How does an antibody hold on to the face of a β-sheet, where aromatic and aliphatic side chains lie among polar and charged ones? It has to cover the nonpolar patches while finding partners for the polar groups it takes out of water. That is the problem posed by this site on the Klebsiella pilus assembly protein PilZ.

Target sequence: MVQRRRDPRFRLRHEHEFFCHGRHKNGENYLFEIKDISDGGCALMTRSPNLKFLSHNAILKNAILALAEYGEITVDLVIKNVVMVTLDDNEKSDSYYQISCQFKFRHLDNKKRIEKVLLDLIMEAKRKKRV

Starting antibody Fv: VH: DVQLKQSGSSLVQPSQSLSVTCTVSGFSLSEYATHWVRQSPGKGLEWLGVILWDGEAHYNAAFISRLSITKDNSKSQVFFKMNSLQARDTAIYYCARPSQPDNPFTALAYWGQGTSVTVSS VL: DIQVTQTPSSLSASLGGKVTITCKTSQDINRLLAWYQHKPGKGPRLLIHYAKLKRPGIPSRFSGSGSGRDYSFSISNLEPEDIATYYCLQFQKFLTFGGGTKLEIK

HC and LC mark the binder's heavy and light chains, each numbered sequentially rather than by an antibody scheme. All structures, and all verdicts on binding, come from computation rather than measurement. Each round tests one mutation against the baseline, the best design so far.

Round 1. LC Leu53, in CDR-L2, rests on target Phe19, Ala66 and Ala68. Does Leu53 to Tyr leave affinity intact?

Prediction: No, affinity drops sharply. No reliable pose emerges, so new contacts are unknown. The long phenol may fit this nonpolar patch poorly. The starting design remains the baseline.

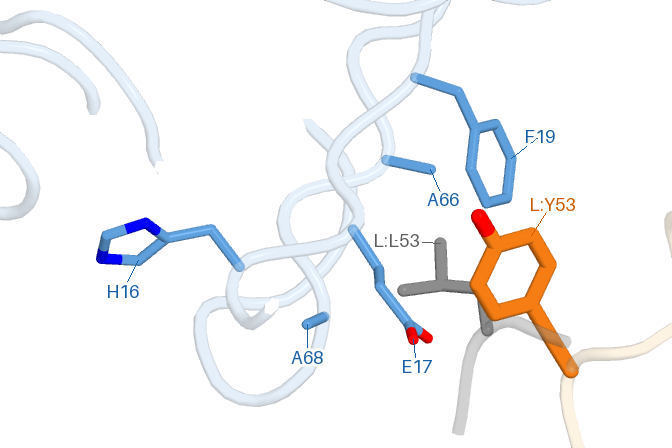
LC Leu53 to Tyr near target Phe19, Ala66 and Ala68, with the old side chain gray, the new one orange and target residues blue. Here and below, any dashes link polar atoms that lie close in one sampled model; the description keeps to bonds found in a majority of the models.

Round 2. LC Leu53 again starts on that nonpolar patch. Is binding worse or better with Leu53 to Trp?

Prediction: Worse. The binder's placement is uncertain. With both aromatics losing, shape probably matters more here than added surface.

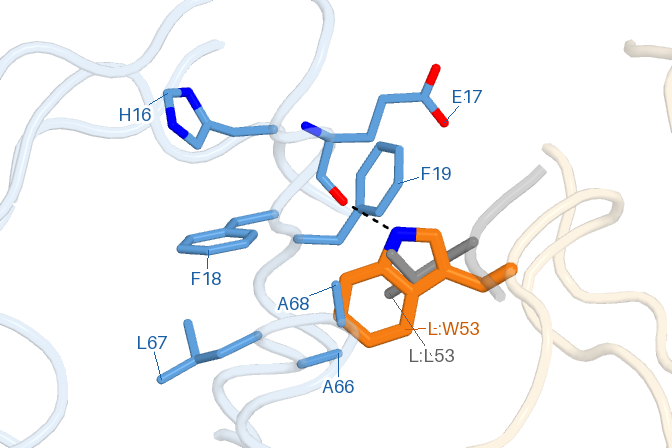
LC Leu53 to Trp near target Phe19, Ala66 and Ala68.

Round 3. LC Phe91, in CDR-L3, lies against target His21. Is Phe91 to Thr likely to harm binding?

Prediction: Yes, likely very harmful. The complex cannot be modelled with confidence. Threonine is presumably too short to replace a ring lying against the imidazole.

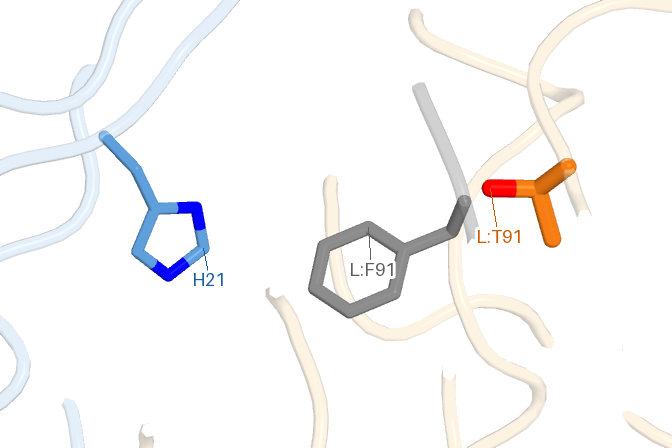
LC Phe91 to Thr beside target His21.

Round 4. LC Leu32, in CDR-L1, touches target His21, Asn29 and Leu31. Does Leu32 to Trp preserve affinity?

Prediction: No, affinity falls steeply. There is no dependable structure to inspect, but an indole may be too bulky for the space between these residues.

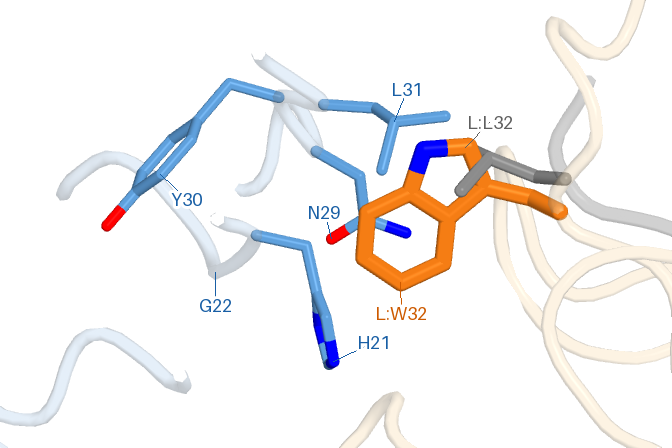
LC Leu32 to Trp near target His21, Asn29 and Leu31.

Round 5. LC Tyr50, in CDR-L2, contacts target Phe19, His21, Leu31 and Ala66, and hydrogen-bonds to that histidine. Is binding worse or better with Tyr50 to Trp?

Prediction: Much worse. No convincing pose is found. Tryptophan is aromatic too, but its larger ring and differently placed donor probably cannot reproduce tyrosine's fit.

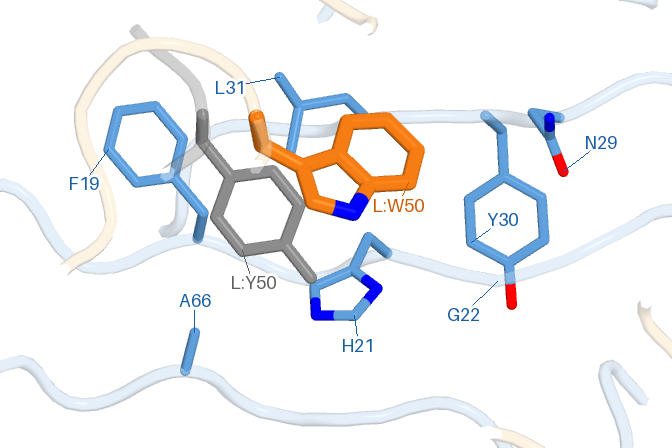
LC Tyr50 to Trp near target Phe19, His21, Leu31 and Ala66.

Round 6. The baseline still has LC Tyr50, with its packing and its hydrogen bond to target His21. Is Tyr50 to Ile likely to be harmful?

Prediction: Yes, likely harmful. The pose is unresolved. Isoleucine offers nonpolar surface but neither a flat ring nor a hydroxyl, which may account for the loss.

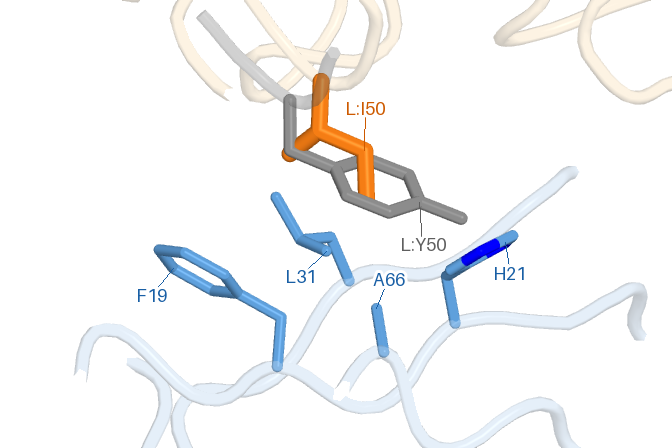
LC Tyr50 to Ile near target Phe19, His21, Leu31 and Ala66.

Round 7. LC Gln92, in CDR-L3, hydrogen-bonds through its backbone to target Asn29. Does Gln92 to Asn leave affinity unchanged?

Prediction: No, affinity actually increases, by a wide margin. The backbone bond persists, and the framework residue LC His49 now packs against target Glu72. The shorter amide may let the loop settle better, though the contacts hardly explain so large a gain. Asn92 joins the baseline.

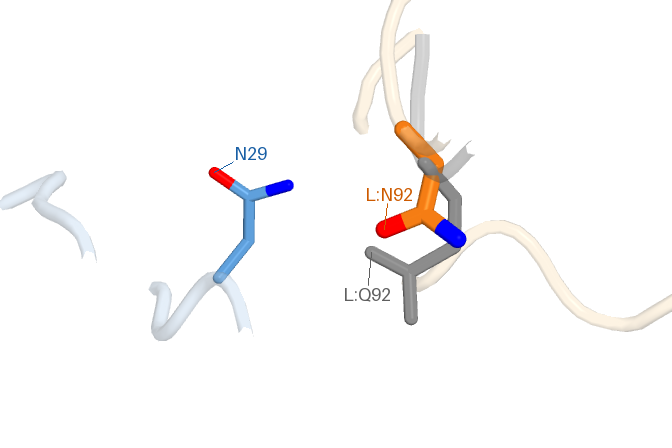
LC Gln92 to Asn beside target Asn29.

Round 8. LC Asn92 now supplies the backbone bond to target Asn29. Is binding worse or better with Asn92 to Met?

Prediction: Worse. Methionine only grazes target Glu28 and Asn29. Hydrogen bonds appear elsewhere, including one from HC Gln100 to target Glu72, but LC His49 loses its hold on that glutamate and LC Leu53 leaves target Ala66. Since glutamine and methionine both trail asparagine, the position seems to prefer a shorter side chain.

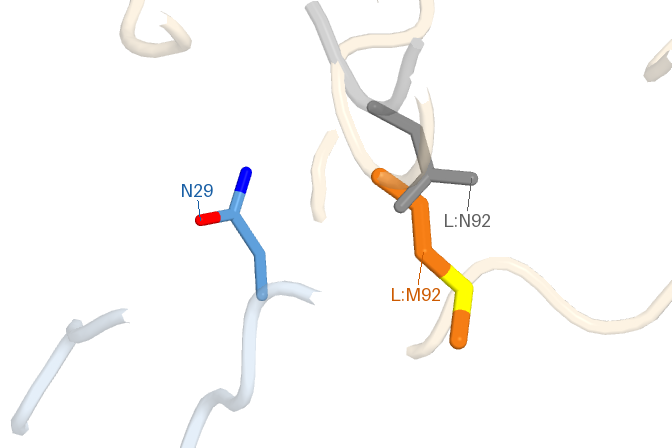
LC Asn92 to Met beside target Asn29.

Round 9. LC Pro56, in CDR-L2, leans on Glu69 in a target loop. Is Pro56 to Phe likely to harm binding?

Prediction: Yes, likely harmful. Phenylalanine makes no lasting contact with the target. Proline's compact ring and restricted backbone may be what keep this position against the loop.

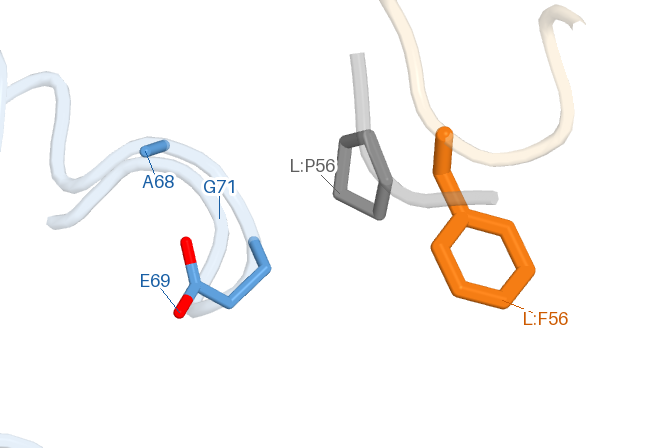
LC Pro56 to Phe near target Ala68, Glu69 and Gly71.

Round 10. In the current baseline, LC Tyr50 hydrogen-bonds to target His21 and touches His21, Leu31 and Ala66 on the sheet. Does Tyr50 to Glu leave affinity intact?

Prediction: No, affinity drops heavily. No trustworthy pose results. Burying a carboxylate beside nonpolar residues is probably costly, on top of losing the ring.

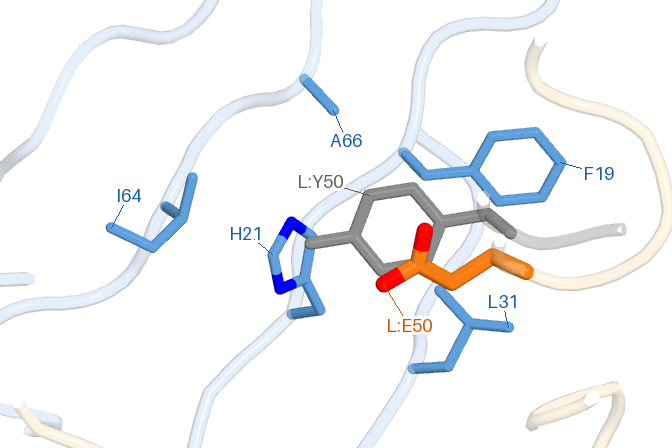
LC Tyr50 to Glu near target His21, Leu31 and Ala66.

Round 11. LC Leu32 spans target His21, Asn29 and Leu31. Is binding worse or better with Leu32 to Val?

Prediction: Far worse. Valine reaches only target Asn29, and the binder shifts. New backbone hydrogen bonds form to that asparagine, while HC Gln100 loses contacts with target Glu72 and Thr74, and LC His49 loses its bond to Glu72. With tryptophan also disfavored, leucine's intermediate size appears to matter.

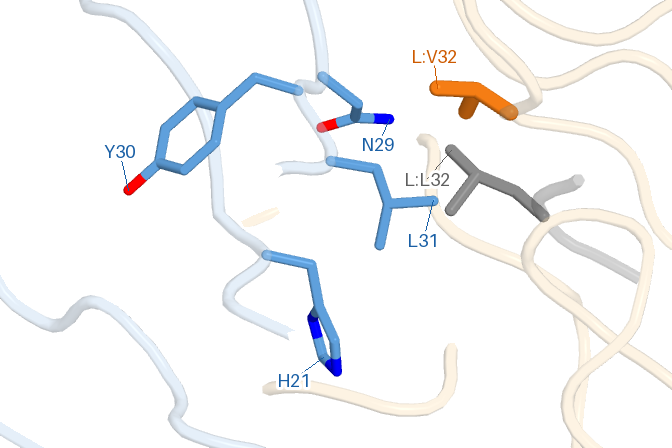
LC Leu32 to Val near target His21, Asn29 and Leu31.

Round 12. LC Tyr50 covers target Leu31 and Ala66 while bonding to target His21. Is Tyr50 to His likely to be harmful?

Prediction: Yes, likely very harmful. The binder cannot be placed reliably. Histidine, like tryptophan, has a ring and can hydrogen-bond, which suggests that tyrosine's particular reach and geometry are what count.

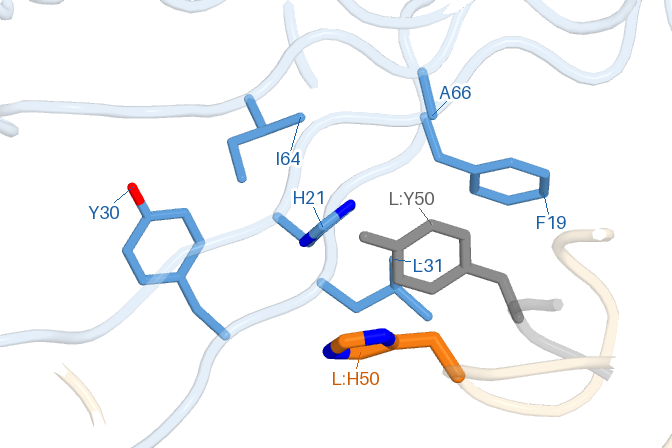
LC Tyr50 to His near target His21, Leu31 and Ala66.

Round 13. With LC Asn92 in the baseline, LC Leu53 sits against target Ala66 and Ala68. Does Leu53 to Trp preserve affinity in this setting?

Prediction: No, affinity falls sharply. The pose is again uncertain. The mutation in CDR-L3 has apparently made no room for a large ring here.

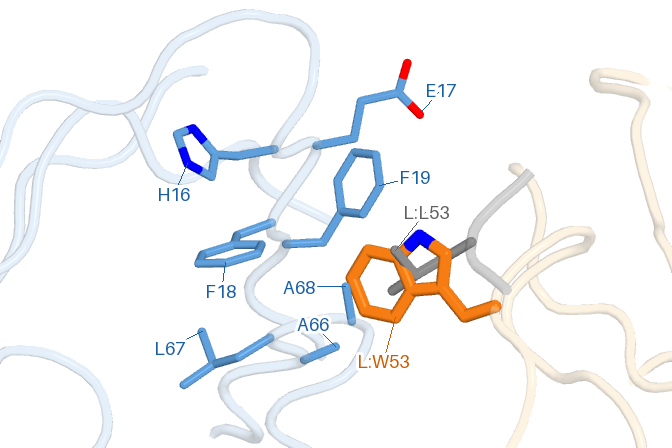
LC Leu53 to Trp near target Phe19, Ala66 and Ala68.

Round 14. HC Asn103, in CDR-H3, rests against target Arg23. Is binding worse or better with Asn103 to Gln?

Prediction: Better. Glutamine instead hydrogen-bonds to the backbone of target Asn62 and lies against target Ile64, while LC Asn92 gains another bond to target Asn29. The extra methylene plausibly supplies both reach and nonpolar contact. Gln103 joins the baseline.

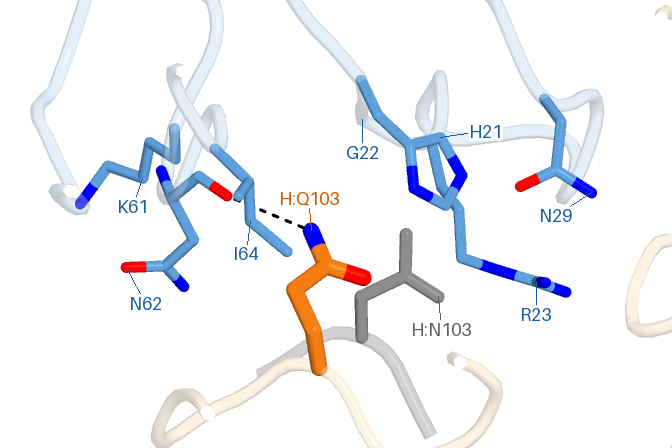
HC Asn103 to Gln near target Arg23, Asn62 and Ile64.

Round 15. HC Asp102, in CDR-H3, touches target Asn62 and forms a salt bridge with target Arg106. Is Asp102 to Gly likely to harm binding?

Prediction: No, likely beneficial. Glycine gives up the salt bridge and only brushes Asn62, and the bridge from LC Arg31 to target Glu33 also goes. However, HC Gln100, Pro101 and Gln103 gain packing against target Ile73, Thr74 and Gly22, respectively. Glycine's flexibility may let the loop lie closer to the sheet. Gly102 is kept.

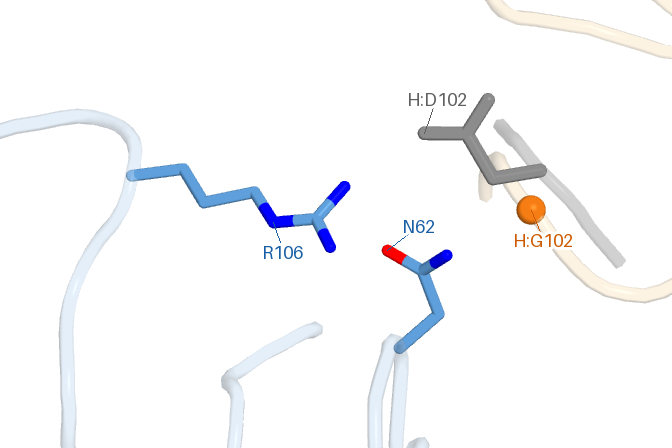
HC Asp102 to Gly near target Asn62 and Arg106.

The best design combines LC Gln92 to Asn, HC Asn103 to Gln and HC Asp102 to Gly. It is predicted to bind far better than the start, and its interface is modelled with confidence.

Final sequence: VH: DVQLKQSGSSLVQPSQSLSVTCTVSGFSLSEYATHWVRQSPGKGLEWLGVILWDGEAHYNAAFISRLSITKDNSKSQVFFKMNSLQARDTAIYYCARPSQPGQPFTALAYWGQGTSVTVSS VL: DIQVTQTPSSLSASLGGKVTITCKTSQDINRLLAWYQHKPGKGPRLLIHYAKLKRPGIPSRFSGSGSGRDYSFSISNLEPEDIATYYCLQFNKFLTFGGGTKLEIK

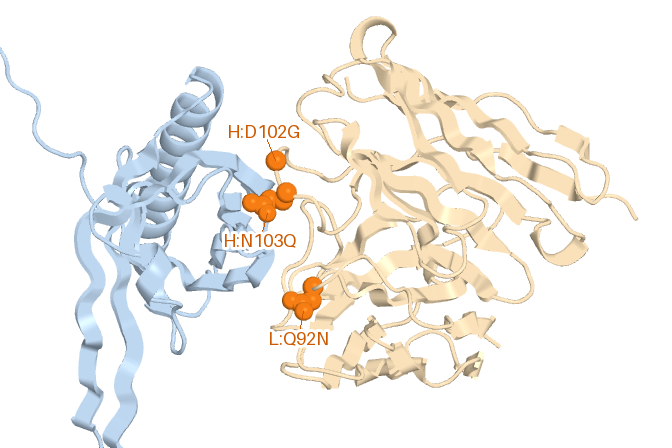
The final complex, with the target pale blue, the binder pale orange and the side chains that differ from the start as orange spheres.

The predictions favor a closely fitted core around target His21: tyrosine at LC 50 for packing and a hydrogen bond, phenylalanine at LC 91, and leucine at LC 32. Beside it they favor leucine at LC 53, over target Phe19, Ala66 and Ala68, proline at LC 56, and a short amide at LC 92 facing target Asn29.

In CDR-H3, they favor glycine at HC 102 and the longer amide at HC 103, with HC Gln100 bonding along the target strand from Glu72 to Thr74. Target Glu72 also pairs with HC Ser99, LC His49 and LC Arg55, and target Glu17 with LC Lys52, although neither these partners nor HC Gln100 are tested by mutation.

The predictions argue against large rings at LC 32, 53 and 56, smaller residues at LC 32 and 91, longer ones at LC 92, and every replacement tried for LC Tyr50. This target appears to reward close fit over bulk, even at the price of a salt bridge.